The target is an EndoU nuclease from Micromonospora.

Target sequence: MRVRDFEGWLAESLTAQPWAGTVARWSTDGGPKPVGVTIGGKVQMQFVKAESGQVWTGTWEQPDPAPAVPATPTDPPSWAAAVADVIRAGQHPGVKQVQTYAEWGGSTKPGGVRVELLDGSQFYGSILGR

Starting binder sequence: SIVRAILDHLREFDRKYGVEKVYLAGNKDPDIVRFLNIFFNLRAFAEDLEEDGLVDDPKKLKILLKAFREYLKAAEIFKKKIAALQ

The predicted pose of the binder on its target:
């Protein structure tokens, strides 16, 4: 799955969330331009595809059932968590697993998600501006 | 195809110089950030051309090759910056 198709699917999924506001894709013209979304006119999340060839080797831990409906996100970690929840709930047929950078531990960036695909590739979604 | 050759080159460059690892480290050096954007934008576009069956489209190839020349320039700066971190 190419990252631009995932961006489109995610933009539709985010539009359904009451906390998201207006969700806009950065570019749909297919040029060599950044792939990402702007959420609520202010939060920018860029997606890149990783082709490191790494087979999934991390542990998928089912978290305890989270009892709380997420509050409106306020900072990069909470935005990453909210986006990860949307991806999990959407059950995209090409997605194996999603983790925030905090859950995964593979990045020091303040907010982002790692999306593992069934084809063995990965997407990284990073909150910009910090 | 030229598109596949570029994709194979980008995979090998990432393997050799750790582009994914540098991206995940969150380095804020403007030259590194610029290179990372050029690298990933080029790869996403090349993948689009391959998936859409446009690998022989002259207009798309012109755009691709322009982006590849910019990548080559940024890649030389990136290599020097990475070497300085050792």
């Amino acid at each position: 799955m190419r990252v631009r198709d995932f961006e489109g699917w995610l933009a539709e999924s985010l539009t359904a969330q009451p906390w998201a506001g207006t969700v806009a894709r950065w570019s749909t013209d297919g040029g060599p331009k950044p792939v990402g979304v702007t959420i609520g006119g202010k939060v920018q999340m860029q997606f890149v595809k990783a082709e490191s060839g790494q087979v999934w080797t991390g542990t998928w831990e089912q978290p305890d059932p989270a009892p709380a409906v997420p509050a409106t996100p306020t900072d990069p970690p909470s935005w990453a968590a909210a986006v990860a929840d949307v991806i999990r709930a959407g059950q995209h047929p090409g997605v194996k697993q999603v983790q925030t950078y905090a859950e995964w531990g593979g990045s020091t960036k303040p907010g982002g998600v790692r999306v593992e695909l069934l084809d063995g590739s990965q997407f990284y979604g990073s909150i910009l501006g910090r | 195809s030229i598109v596949r050759a570029i994709l194979d080159h980008l995979r090998e460059f990432d393997r050799k110089y750790g582009v994914e690892k540098v991206y995940l480290a969150g380095n804020k050096d403007p030259d590194i950030v610029r290179f990372l954007n050029i690298f990933f934008n080029l790869r996403a576009f090349a993948e689009d051309l391959e998936e859409d069956g446009l690998v022989d489209d002259p207009k798309k190839l012109k755009i691709l090759l322009k982006a590849f020349r910019e990548y080559l320039k940024a890649a030389e700066i990136f290599k020097k910056k990475i070497a300085a971190l050792q």

Binding was never measured: every structure and outcome below comes from a prediction model.

## Round 1: E20->Q + F40->M + D48->Y

Binder E20, in helix 2, packs against target A50 and Y124 and hydrogen-bonds to S52 and Y124. In helix 3, F40 touches target V48, and D48 forms salt bridges with target R2 and R4.

According to the model, these replacements likely weaken binding greatly, so the starting binder remains the working design. M40 still touches target V48, but Y48 loses the salt bridges, and Q20 trades its hydrogen bonds for one to the target E51 backbone. Binder Y23 also loses contact with target K109 and Y124. No single replacement can be blamed.

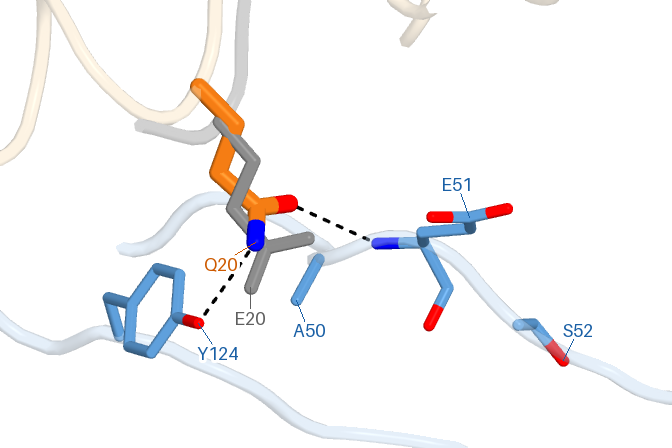
E20->Q near target A50, E51, S52 and Y124, with the old side chain gray, the new one orange and target residues blue. Dashes in these pictures mark polar contacts in a single prediction; the discussion ignores those that don't recur across predictions.

## Round 2: E20->R + Y23->F + L24->D

All three positions lie in helix 2 and touch target Y124. Binder Y23 also hydrogen-bonds to target S126, and L24 rests against target W104 and S107.

The result is predicted to bind far more loosely and is dropped. R20 brings a positive charge near target R114, F23 lacks the bonding hydroxyl, and D24 only grazes its neighbors. Charge repulsion and lost hydrophobic packing may both contribute.

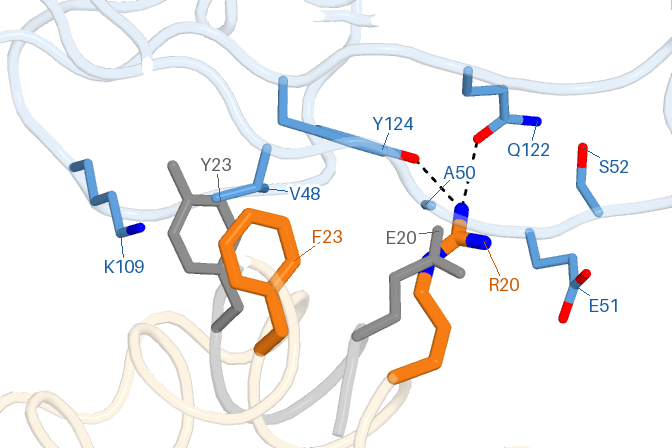
E20->R and Y23->F near target V48, A50, Q122 and Y124.

## Round 3: D48->Y

The replacement of binder D48, which pairs with target R2 and R4, now comes alone.

The predicted binding outlook is neutral, and D48 stays. Y48 packs against target R4 without either salt bridge, so those charge pairs appear dispensable. Round 1's loss therefore probably involved the other replacements.

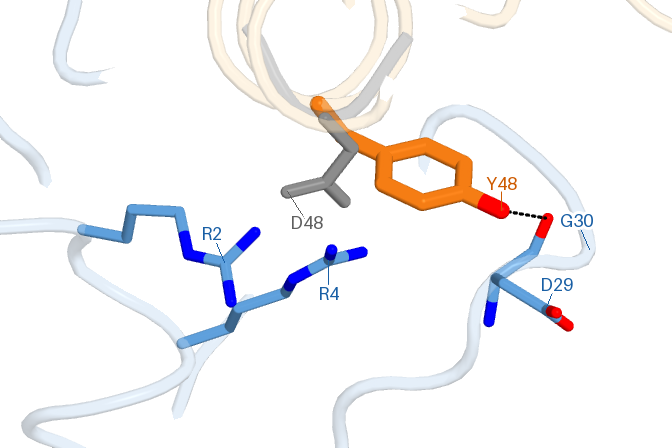
D48->Y near target R2, R4 and G30.

## Round 4: R43->Q

Binder R43, in helix 3, hydrogen-bonds to the backbone of K49 on a target strand.

Predicted binding far surpasses that of the working design, and Q43 is carried forward. Glutamine keeps the hydrogen bond and also packs against target K49. Removing a long, positive side chain from beside a lysine plausibly explains the gain.

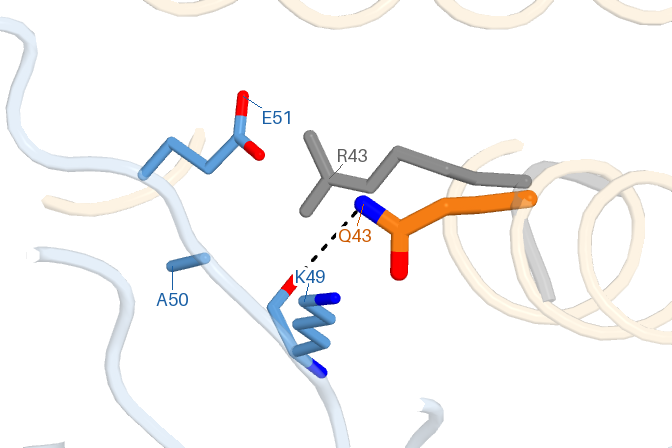
R43->Q near target K49, A50 and E51.

## Round 5: Y23->F + L24->I + F45->Y

Binder Y23 touches target V48, K109, Y124 and S126, while L24 sits against target Y101, W104, S107 and Y124. F45, in helix 3, lies on the target loop at G31 and P32.

With these replacements, predicted binding is essentially untouched, and none is kept. F23 loses the hydrogen bond to target S126, I24 retains leucine's contacts, and Y45 also reaches target G30. Similar shapes seem to be tolerated, although opposing effects could cancel.

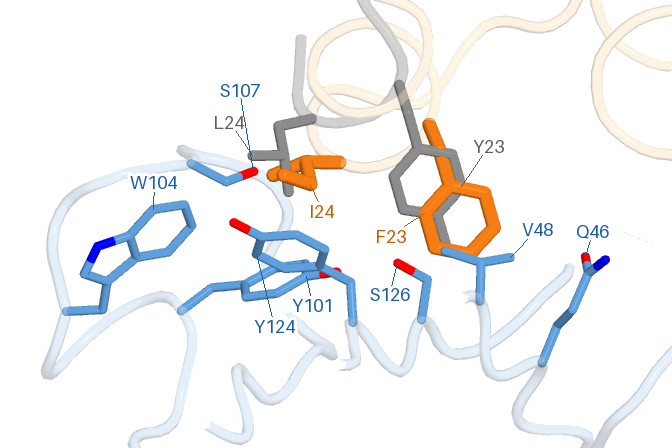
L24->I and Y23->F near target V48, Y101, W104, Y124 and S126.

## Round 6: D14->M + A44->N + E51->Y

Binder D14, in helix 1, only brushes target E51, and A44, in helix 3, scarcely reaches target V3 and V35. The binder's own E51, also in helix 3, packs against target R2 near the like-charged D5.

The model indicates that this set likely enhances binding, and all three replacements join the working design. M14 packs against target A50, and Y51 against target R2 and W56. N44 touches target V35 and hydrogen-bonds to the K33 backbone. The gain could come from these contacts or from removing two negative charges near acidic target residues.

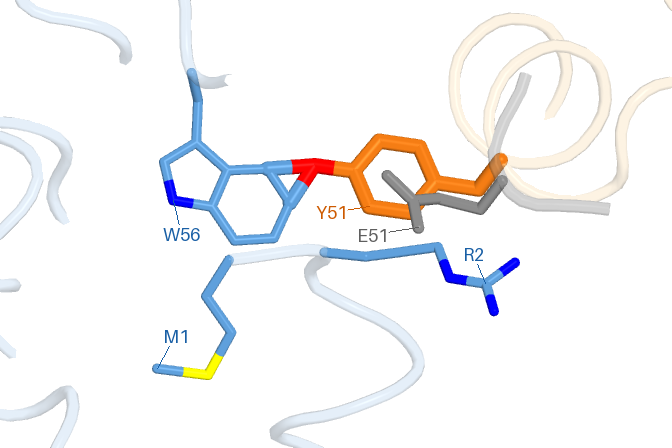
E51->Y near target M1, R2 and W56.

## Round 7: E47->Q

Binder E47, in helix 3, packs against target R2, hydrogen-bonds to the V3 backbone and forms a salt bridge with K49.

The variant is predicted to bind about as tightly as the working design, which keeps E47. Q47 preserves the packing and hydrogen bond but not the salt bridge, suggesting that the charge adds little.

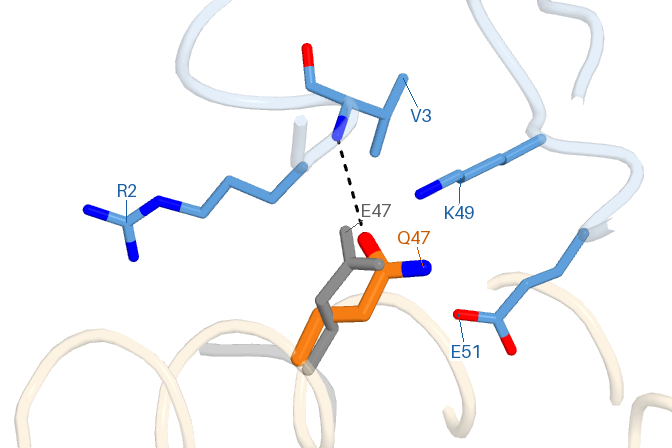
E47->Q near target R2, V3 and K49.

## Round 8: Y51->L

Binder Y51 lies against target R2 and W56.

The computed outlook for binding is neutral, so Y51 remains. Leucine touches only target R2, which implies that the ring's contact with W56 matters little.

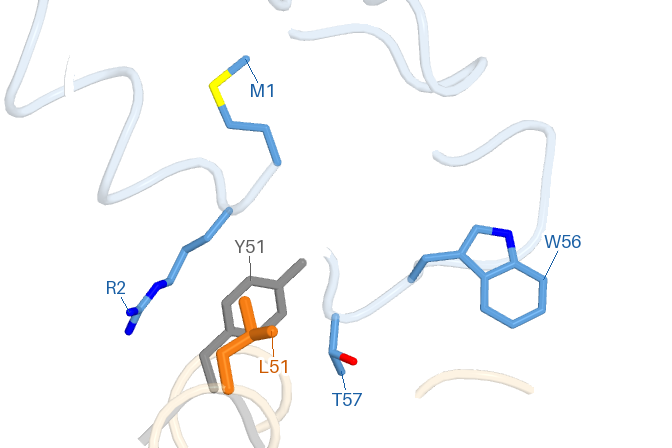
Y51->L near target R2 and W56.

## Round 9: R11->H + L24->F + N41->V

Binder R11, in helix 1, forms a salt bridge with target E51 and touches G53. L24 sits among target Y101, W104, S107 and Y124, and N41, in helix 3, packs along target P32, K33 and P34.

Predicted binding trails the working design by a wide margin, and the set is discarded. H11 loses the salt bridge and F24 no longer touches target Y101, while V41 keeps its loop contacts. Binder E20 also loses target Y124, and N44 its bond to target K33. The damage is too dispersed to assign to one replacement.

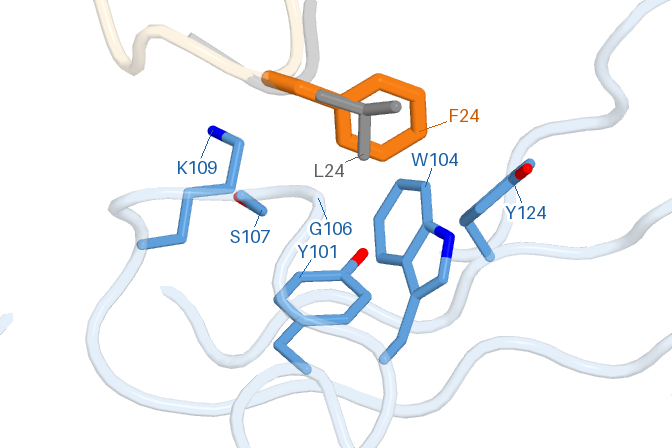
L24->F near target Y101, W104, S107 and Y124.

## Round 10: Y51->V

Binder Y51, still against target R2 and W56, gives way to a much smaller side chain.

This change would probably leave predicted binding as it is, and it is not adopted. Like leucine, valine contacts only target R2. Round 6's gain therefore seems not to require an aromatic ring here.

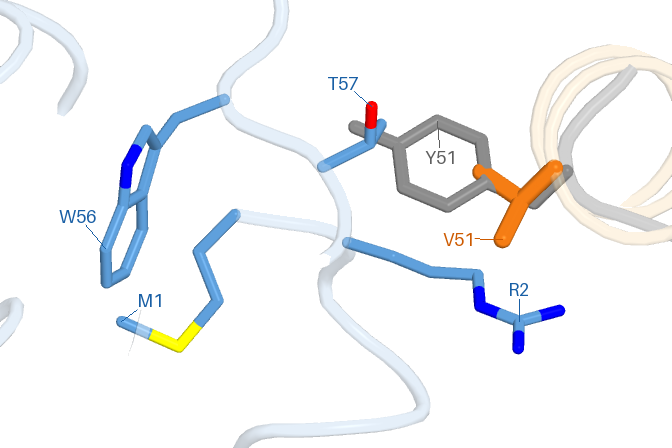
Y51->V near target R2 and W56.

## Round 11: M14->I + E20->Q + D48->V

Binder M14 and E20 both pack against target A50, E20 also hydrogen-bonds to target Y124, and D48 pairs with target R2.

By the model's account, the combination likely diminishes binding sharply, and the working design stands. I14 shifts to target E51, V48 of the binder swaps the salt bridge for packing on target R4, and Q20 keeps glutamate's contacts. These changes do not readily explain so large a loss. E20->Q is shared with round 1, making it a suspect, though an unproven one.

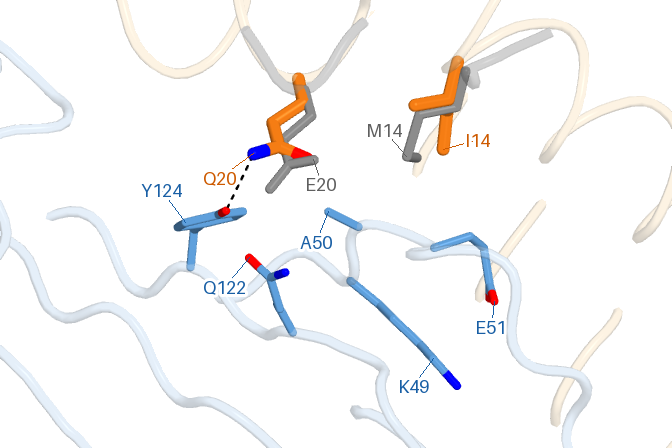
E20->Q and M14->I near target A50, E51 and Y124.

## Round 12: L24->F

Binder L24, packed against target Y101, W104, S107 and Y124 with a backbone hydrogen bond to S107, is now replaced alone.

The resulting binder is predicted to be much weaker, so L24 is retained. F24 touches the same four residues, but its backbone bonding moves to target T108. The larger ring probably fits poorly where leucine and isoleucine are accommodated. This replacement could by itself account for round 9.

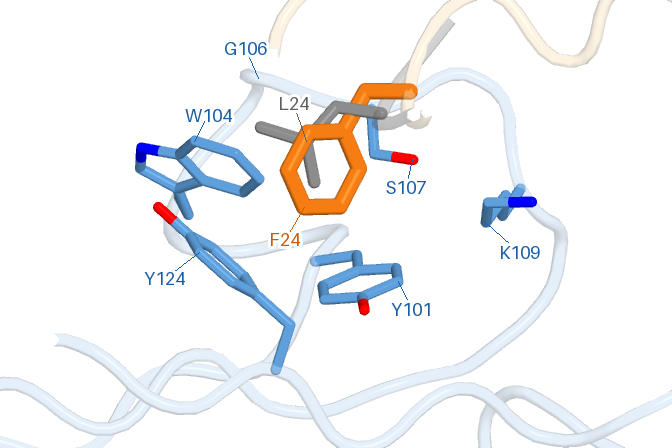
L24->F near target Y101, W104, S107 and Y124.

## Round 13: E47->D

Binder E47 reaches target R2, V3 and K49, and the replacement keeps its charge on a shorter side chain.

The predicted effect on binding is neutral, and E47 stays. D47 hardly reaches any of the three, so even the hydrogen bond preserved in round 7 appears optional.

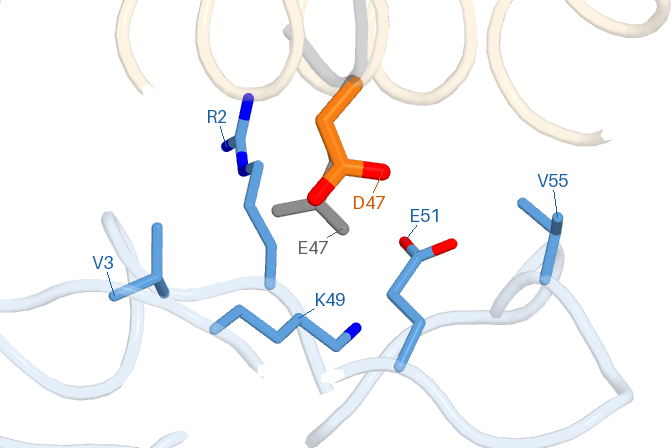
E47->D near target R2, V3 and K49.

## Round 14: N44->D

Binder N44 hydrogen-bonds to the target K33 backbone and packs against V35.

Modelled binding falls behind that of the working design, which keeps N44. D44 loses both contacts and touches target V3 instead. Aspartate lacks the amide's hydrogen-bond donor, a likely reason for the loss, and the result suggests that N44 contributed in round 6.

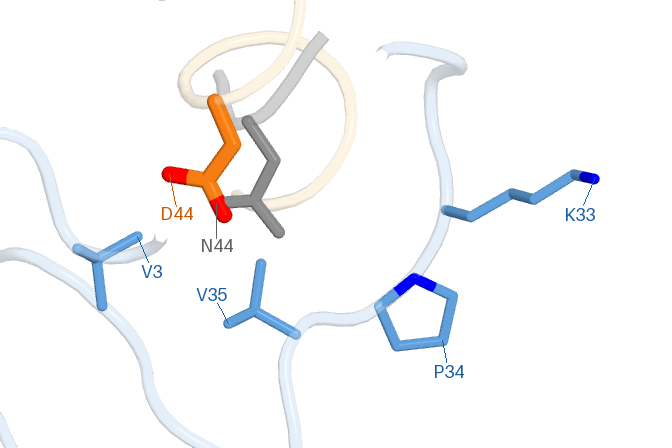
N44->D near target V3, K33 and V35.

## Round 15: E47->F

An aromatic ring replaces binder E47 at its site among target R2, V3 and K49.

Binding would probably be compromised, the model predicts, and the replacement is set aside. F47 leaves all three partners and packs against target E51. Because aspartate gave up those contacts without penalty, the likelier cause is a bulky, nonpolar group in charged surroundings.

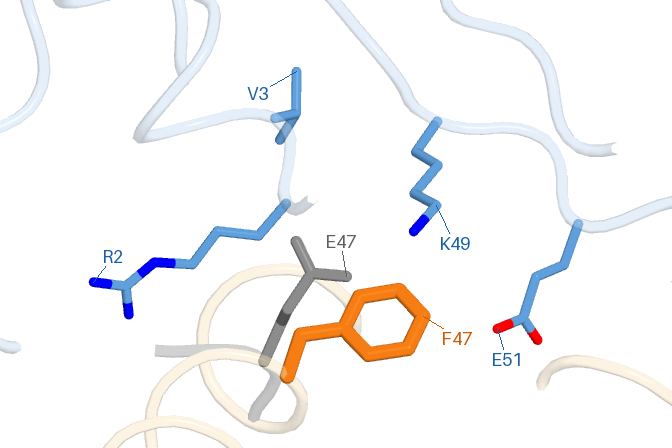
E47->F near target R2, V3, K49 and E51.

## Round 16: Q43->D

Binder Q43 hydrogen-bonds to the target K49 backbone.

The model suggests that this replacement likely has no appreciable effect on binding, and Q43 remains. D43 makes only marginal contact with target K49. Round 4's gain thus seems to owe more to removing arginine than to any contact made by glutamine.

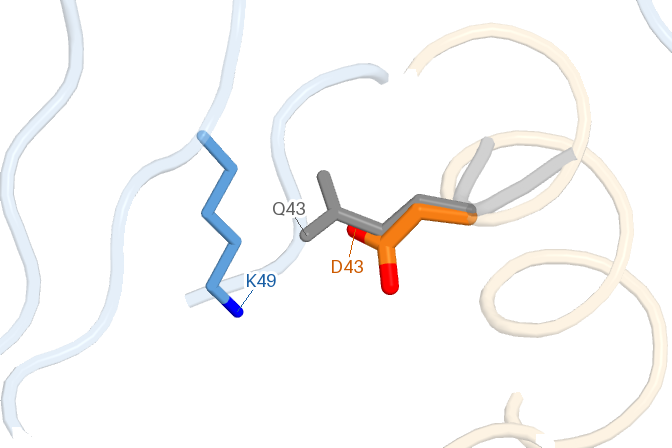
Q43->D near target K49.

## Final design and target preferences

The best design is that of round 6, carrying D14->M + R43->Q + A44->N + E51->Y. It is predicted to bind far better than the starting binder, with a confidently modelled interface.

Final binder sequence: SIVRAILDHLREFMRKYGVEKVYLAGNKDPDIVRFLNIFFNLQNFAEDLEYDGLVDDPKKLKILLKAFREYLKAAEIFKKKIAALQ

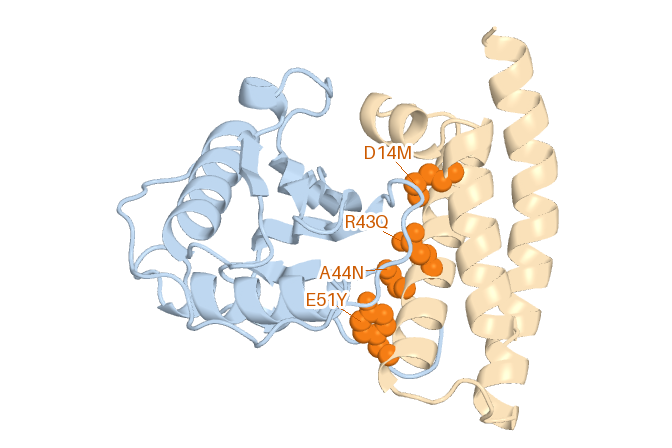
The final complex, with the target pale blue, the binder pale orange and side chains that differ from the start as orange spheres.

The predictions favor an interface carried by binder positions 24, 43 and 44. Position 24 suits a medium aliphatic side chain against target Y101, W104 and Y124, and phenylalanine is strongly disfavored. Position 43, beside target K49, prefers glutamine or aspartate to arginine. Position 44 prefers asparagine, which bonds to the target K33 backbone, to aspartate.

Binder E20, against target Y124, is best retained: every variant replacing it has much weaker predicted binding, although all carry other changes. M14 on target A50 and aromatic residues at binder positions 23, 40 and 45 supply further packing, but none is tested alone.

The binder positions facing target R2 are more permissive. Position 48 tolerates tyrosine in the starting binder, and position 51 accepts tyrosine, leucine or valine. Position 47 accepts glutamate, glutamine or aspartate, but the predictions count against phenylalanine there.